Q: The target is a sigma factor-like helix-turn-helix DNA-binding protein from Bacillales: MLNTLTPEEKEREQRIIIKRLIEHYNLFYQLISFPEDIIPKVDLDMAINSLDDLERKIIILTCLEGYTYRQVENILGIPRTTIGDLKKQAIDKIVKKCMEI

The starting antibody Fv, numbered sequentially along each chain, is: VH: QVQLLESGGKLVKPGGSLRLSCAASGFDFSDYPMIWIRQAPGKGLEWISYISSSGSVAIYADSLMGRFTISRDNAKNSLYLQMNSLRTEDTAVYYCARESSEPDNWFDALSSRLHWGQGTLVTVSS VL: DIVMTQSPLSLPVTPGEPASISCRSSQSVQTNNGLLLLEWYLQKPGQSPQLLIYLASFRASGVPDRFSGSGSGTDFTLKISRVEAEDAGVYYCMQAFLLPGTFGGGTKVEIK

A model of the two together, with the target as the first chain:
Amino acid sequence: MLNTLTPEEKEREQRIIIKRLIEHYNLFYQLISFPEDIIPKVDLDMAINSLDDLERKIIILTCLEGYTYRQVENILGIPRTTIGDLKKQAIDKIVKKCMEI
Amino acid sequence: QVQLLESGGKLVKPGGSLRLSCAASGFDFSDYPMIWIRQAPGKGLEWISYISSSGSVAIYADSLMGRFTISRDNAKNSLYLQMNSLRTEDTAVYYCARESSEPDNWFDALSSRLHWGQGTLVTVSS
Amino acid sequence: DIVMTQSPLSLPVTPGEPASISCRSSQSVQTNNGLLLLEWYLQKPGQSPQLLIYLASFRASGVPDRFSGSGSGTDFTLKISRVEAEDAGVYYCMQAFLLPGTFGGGTKVEIK
């Protein structure tokens, strides 16, 4: 099945999988094993740590702590739309960094 | 060694304006968010403003009512606070502070763990 | 904004004796996962504040083990097991949960 995908389709699938890993990182962190065959946990952690501090806070609050954008707006004092834009930028940066490794 | 050195504090009349500077050294300034905090004479500490590491996001305490502007120049390793329409209650020592969030774990990233400068005194008086 | 209330306002202590400082927040500073976003700072005479404790109970690098922090939700305590002369100054708690962070009013520890 995977061998039938074009390079562009494989990249798109990897981006989806990495994005899903980031958005549910707390769940995967608590499991018996991290899915190292997709991406080494150390590489994902390094990519997250390469983010701007505010971007990293938004990833942690939404992905680890499970806060909604409305709750993060209250916590950080910035508009929900800005939070959404920064989160999208953060995920794109993490995916790009992970795929360069 | 992380060093933060504030400057520009002086005596100013009410209604006046003043710009504070903070020179950073000993760390990669562009990687860290920065904060201004003030301390009125004989009083406690008051958080004033936050700026993200890139400078793209600035957050202010509501009590400032839009009178202050935080900015940074990452090429010059410098943080600024522009203060307008100064009032006597703005009299304080102003500190710049680096927010540290380089965790071994992600959860440390939510802590502030501030490293403070030496402070500069602003006096607003007739 | 979260209001932080410290007690006592002033705490004279004999060297070698313990000290305890209380901090209470107007609302919880605990995250969904149980992190306590409460920090303690010491401002020694003539100096800027310095970090002592973060996450309510973790000592910052270089802070002696005679300092310990504890607490839950809204009630926090800083303890000094044996006060030394160099511990004199004003102690502040700070919540790091909501922006803006807010400080307690301070507790002045004086060495007798």

A: All structures and binding effects here are computed estimates that only experiments could confirm.

Q: What comes of heavy-chain Ser101→Arg + light-chain Leu98→Tyr?

A: Predicted affinity increases, making this the parent for further changes. Ser101 has a backbone hydrogen bond to target Arg56. Arginine instead packs against Arg56, despite their like charges, bonds to the target's Asn49 backbone and forms a salt bridge with its Asp53. Tyr98 keeps leucine's contact with target Ile75 and adds Asn74. Heavy-chain Trp106 also gains a hydrogen bond to target Asp45. Either change could be responsible.

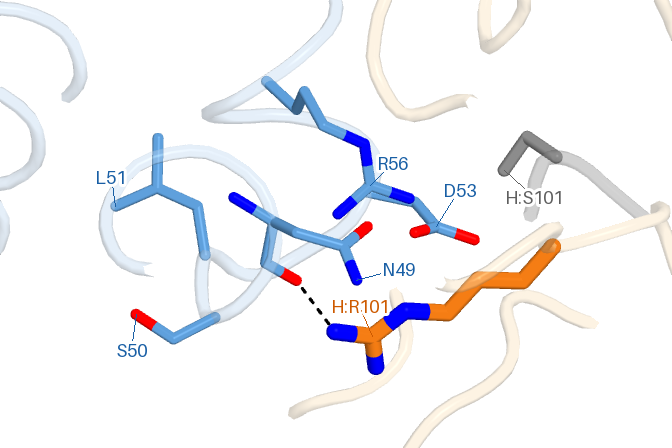
Heavy-chain Ser101→Arg, with the old side chain gray, the new one orange, and target residues including Asn49, Asp53 and Arg56 blue. The close-ups each come from a single predicted structure, whose polar contacts are dashed; some don't hold up in repeat predictions, and the text doesn't count them.

Q: And heavy-chain Pro33→Leu + Trp106→Ser + light-chain Thr31→Ile?

A: The modelled interaction gets weaker. Trp106 lies against target Tyr25, Asp45, Ile48, Ile60 and Leu64, a mostly hydrophobic patch that serine is too small to cover. Ile31 loses threonine's hydrogen bond to target Glu65. Both losses plausibly contribute.

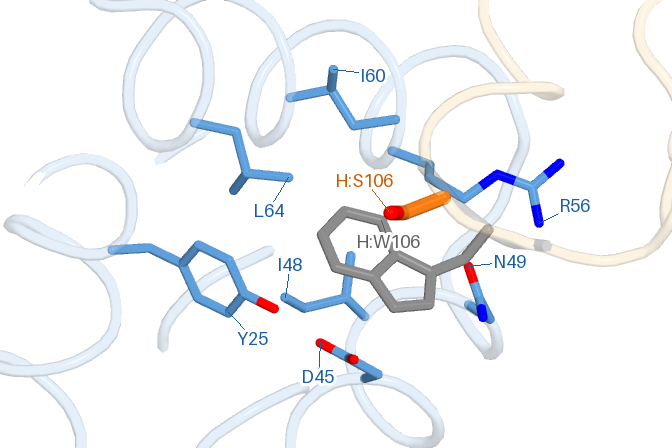
Heavy-chain Trp106→Ser beside target Tyr25, Asp45, Ile48, Ile60 and Leu64.

Q: What about heavy-chain Ser52→Thr + Ser53→Gly + light-chain Asn32→Thr + Phe97→Tyr?

A: This is predicted to weaken binding. Gly53 gives up a hydrogen bond to target Asp52, but heavy-chain Ser54 supplies another. Thr52 still meets target Leu54, while Thr32 and Tyr97 add bonds to target Glu65 and Tyr67, respectively. The contacts leave the decline unexplained.

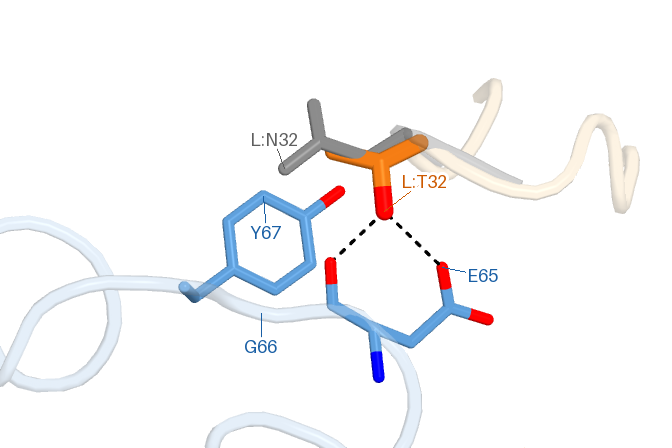
Light-chain Asn32→Thr with target Glu65, Gly66 and Tyr67.

Q: How does heavy-chain Phe107→Tyr + light-chain Asn32→Arg + Leu99→Tyr fare?

A: It is expected to enhance affinity and becomes the parent. Arg32 keeps asparagine's contacts and adds hydrogen bonds to target Gln71 and the Gly66 backbone. Tyr99 preserves leucine's backbone bond to target Ile75 and packing against Leu76, adding a bond to Lys57. Residue 107 stays peripheral, so the longer polar reach of the light-chain pair is the likelier cause.

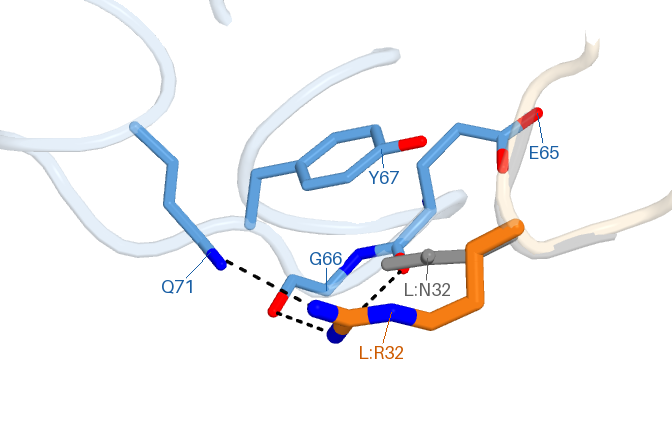
Light-chain Asn32→Arg with target Glu65, Gly66, Tyr67 and Gln71.

Q: What happens with light-chain Arg32→Lys + Tyr98→Asp?

A: Predicted affinity decreases sharply, and no reliable bound arrangement emerges. Lysine may not reproduce arginine's bonding around target Gly66 and Gln71, and aspartate replaces a ring beside target Ile75 with a charge. Without new contacts to inspect, both explanations are conjecture.

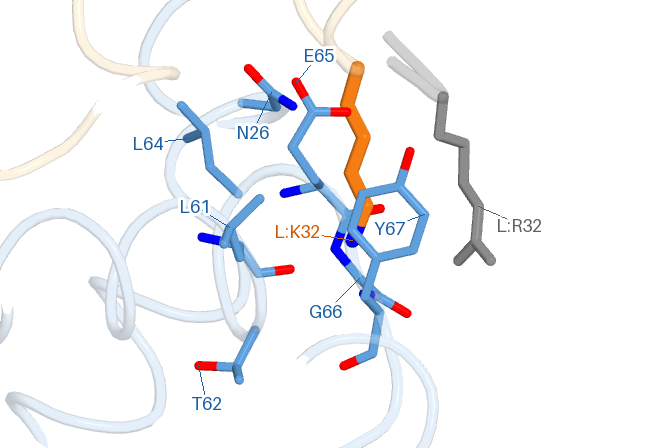
Light-chain Arg32→Lys, overlaid on the parent's pose, near target Glu65, Gly66 and Tyr67.

Q: And heavy-chain Asn105→Thr + Leu110→Arg?

A: The pair is computed to be unfavorable. Residue 105 has little contact to lose. Arg110 keeps leucine's packing against target Ile60 and Leu61, loses Lys57 and forms a salt bridge with Glu65. However, light-chain Thr31 and Arg32 each lose a hydrogen bond to that glutamate, suggesting competition for it. Heavy-chain Trp106 also loses its bond to target Asp45.

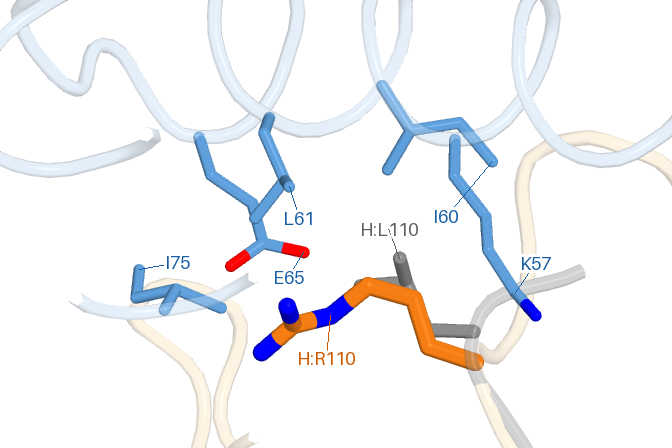
Heavy-chain Leu110→Arg among target Lys57, Ile60, Leu61 and Glu65.

Q: What of heavy-chain Tyr50→Asp + Ser54→Glu + Leu110→Phe + light-chain Phe97→Leu?

A: The modelled interaction gets much weaker, leaving the antibody's placement uncertain. The added acids might be repelled by target Asp52 and Asp53. The other changes could disturb Leu110's fit against target Ile60 and Leu61, and Phe97's against Tyr67 and Ile75.

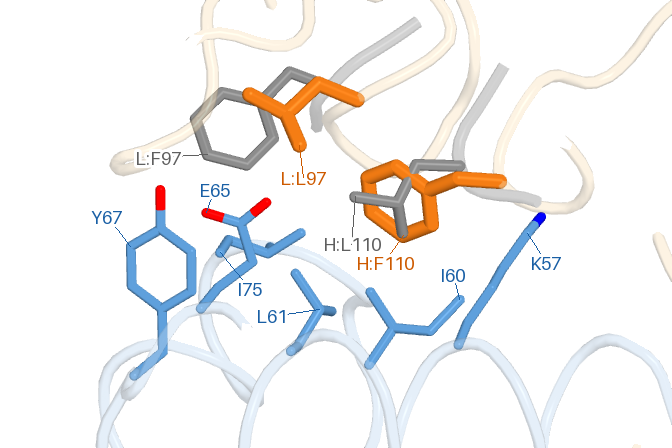
Heavy-chain Leu110→Phe + light-chain Phe97→Leu with target Ile60, Leu61, Tyr67 and Ile75.

Q: How about heavy-chain Pro33→Leu + Ser53→Gly?

A: Predicted affinity is essentially unchanged, so the parent stays. Leu33 trades packing against target Asp53 for Leu54 and gains a backbone bond to Asp53, while Gly53 loses serine's bond to target Asp52. With neighbors also gaining contacts, the effects may cancel.

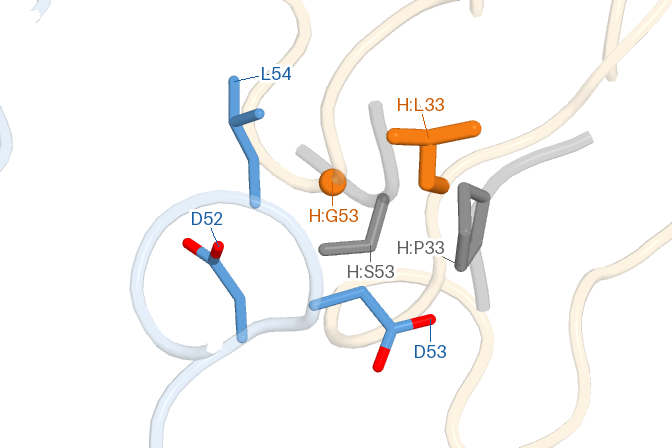
Heavy-chain Pro33→Leu + Ser53→Gly beside target Asp52, Asp53 and Leu54.

Q: What does heavy-chain Asp104→Pro + light-chain Gln30→Trp + Arg32→Leu do?

A: It is expected to reduce affinity. Leu32 retains the bonds made by its own backbone, but its nonpolar side chain cannot replace arginine's bonds to target Gln71 and the Glu65 and Gly66 backbone. Trp30 only grazes target Tyr67. Pro104 makes no lasting contact, and its neighbor Pro103 loses a bond to target Asn49.

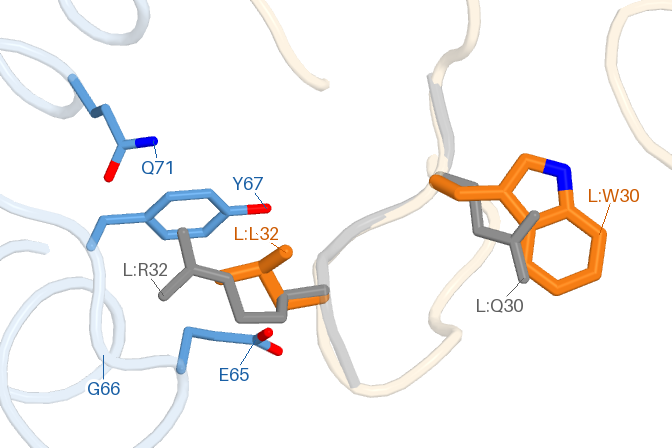
Light-chain Arg32→Leu + Gln30→Trp with target Glu65, Gly66, Tyr67 and Gln71.

Q: And the trial with heavy-chain Ser52→Leu + Asp104→Ile + Tyr107→Phe?

A: Predicted affinity decreases. Leu52 gains packing against target Leu54, as does Phe107 against target Tyr29 and Leu64, while residue 104 stays marginal. Heavy-chain Trp106 loses touch with target Arg56, but the contacts offer no clear explanation.

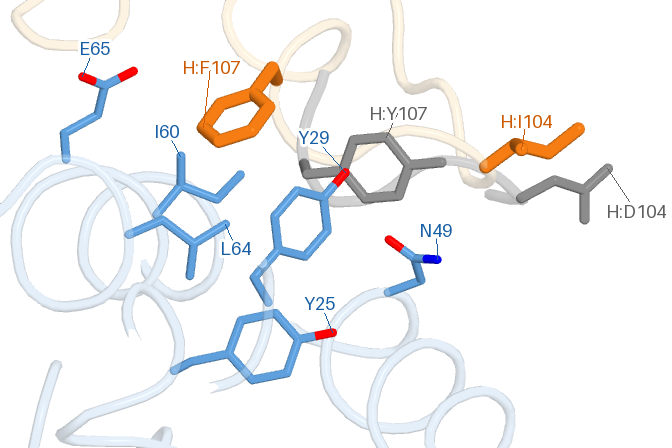
Heavy-chain Tyr107→Phe + Asp104→Ile near target Tyr29, Asn49 and Leu64.

Q: What follows from heavy-chain Ser53→Glu + Ser100→Asn + Arg113→Leu + light-chain Thr31→Ser?

A: The modelled interaction gets stronger, and this becomes the parent. Glu53 swaps serine's bond to target Asp52 for one to the target's Asp53 backbone, resting against Asp52 despite their shared charge. Heavy-chain Tyr50 now engages target Asp53 and Leu54, although Pro103 and Trp106 on that chain lose some contacts. Ser31 keeps the bond to target Glu65, and neither Asn100 nor Leu113 consistently touches the target. No single change can be credited.

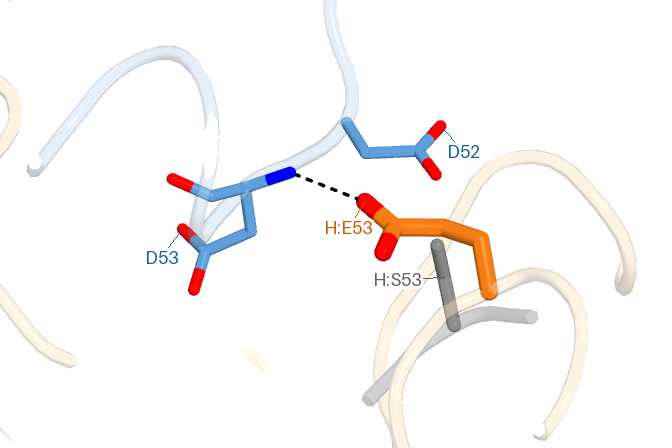
Heavy-chain Ser53→Glu beside target Asp52 and Asp53.

Q: How does heavy-chain Asp31→Asn + Ala109→Leu compare?

A: Predicted affinity holds about level, and the parent is kept. Leu109 settles against target Lys57, Ile60 and Leu61, which alanine hardly reaches, but heavy-chain Leu110 loses those same contacts. One leucine apparently substitutes for the other. Residue 31 has no regular partner either way.

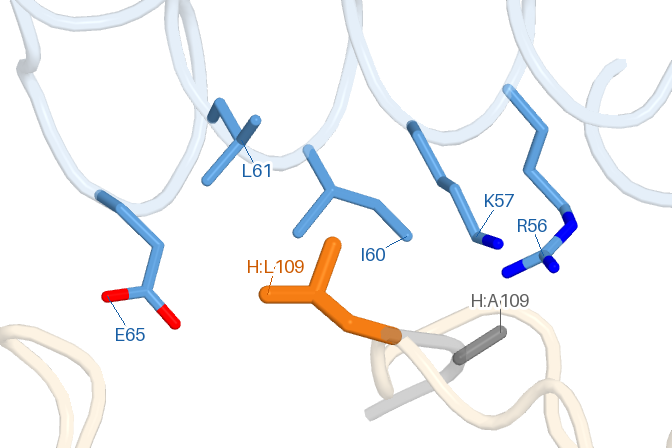
Heavy-chain Ala109→Leu with target Lys57, Ile60 and Leu61.

Q: What about heavy-chain Glu53→Val + Glu99→Ile + light-chain Ser31→Phe + Tyr99→Arg?

A: Together they are predicted to weaken binding. Target Lys57 loses its salt bridge from Glu99 and its hydrogen bond from Tyr99, and now faces a positive arginine. Val53 and Phe31 also forfeit hydrogen bonds. These costs seem to outweigh Arg99's salt bridge to target Asp53 and Phe31's new packing.

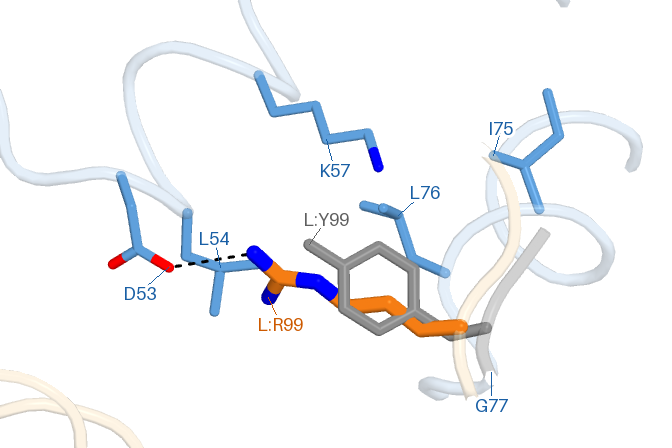
Light-chain Tyr99→Arg among target Asp53, Lys57, Ile75 and Leu76.

Q: And heavy-chain Glu99→Met + light-chain Leu35→Arg + Phe97→Tyr?

A: This is computed to be strongly unfavorable, with no trustworthy complex to examine. Methionine cannot keep the salt bridge to target Lys57, which may matter, but so might the new charge near target Glu65 or the hydroxyl near Tyr67.

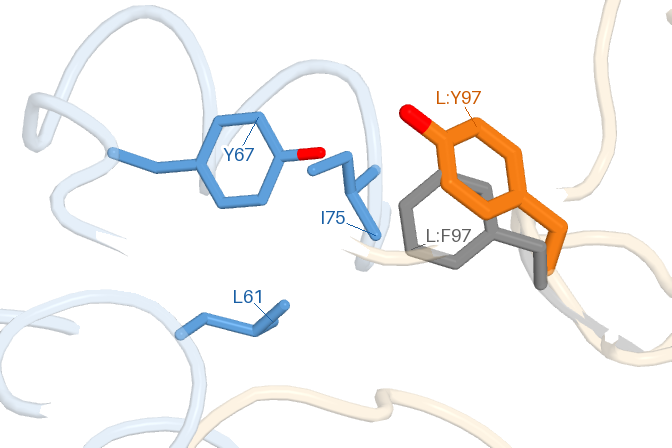
Light-chain Phe97→Tyr, superimposed on the parent's pose, with target Leu61, Tyr67 and Ile75.

Q: What happens with heavy-chain Ser54→Arg + light-chain Leu35→Gln?

A: The pair is expected to reduce affinity greatly, and the binding geometry is unresolved. In the parent, Ser54 has no stable target contact and Leu35 only brushes target Glu65, so contacts do not explain the drop.

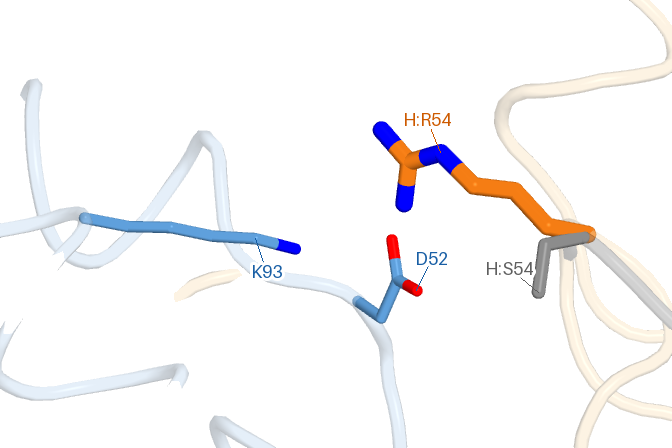
Heavy-chain Ser54→Arg, placed on the parent's pose, with target Asp52 and Lys93.

Q: Which design comes out best overall?

A: The one carrying heavy-chain Ser53→Glu + Ser100→Asn + Ser101→Arg + Phe107→Tyr + Arg113→Leu and light-chain Thr31→Ser + Asn32→Arg + Leu98→Tyr + Leu99→Tyr. Its modelled interaction is far stronger than the starting design's, with moderate confidence in the interface.

Its sequence is: VH: QVQLLESGGKLVKPGGSLRLSCAASGFDFSDYPMIWIRQAPGKGLEWISYISESGSVAIYADSLMGRFTISRDNAKNSLYLQMNSLRTEDTAVYYCARENREPDNWYDALSSLLHWGQGTLVTVSS VL: DIVMTQSPLSLPVTPGEPASISCRSSQSVQSRNGLLLLEWYLQKPGQSPQLLIYLASFRASGVPDRFSGSGSGTDFTLKISRVEAEDAGVYYCMQAFYYPGTFGGGTKVEIK

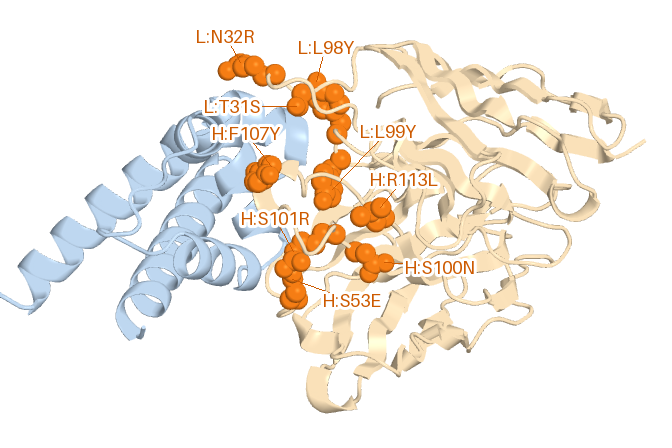
The whole final complex, with the target pale blue, the binder pale orange and side chains differing from the start as orange spheres.

Q: What does this target want from a binder?

A: On the heavy chain, the predictions favor a large aromatic at 106 and leucine at 110 over the hydrophobic surface around target Ile60. They also favor an acid at 99 for target Lys57, arginine at 101 reaching target Asn49, and hydrogen-bonding residues at 50 and 53 for target Asp53.

On the light chain, they favor a small hydroxyl residue at 31, arginine at 32 and the unchanged Asn33 around target Glu65. Aromatics at 97 to 99 cover target Tyr67, Ile75 and Leu76, with Tyr99 also bonding to Lys57.

They disfavor shrinking heavy-chain Trp106, stripping target Lys57 of its partners or competing for target Glu65. Both trials replacing light-chain Leu35 are also predicted to weaken binding greatly. Because every change comes in a group, these preferences remain inferences.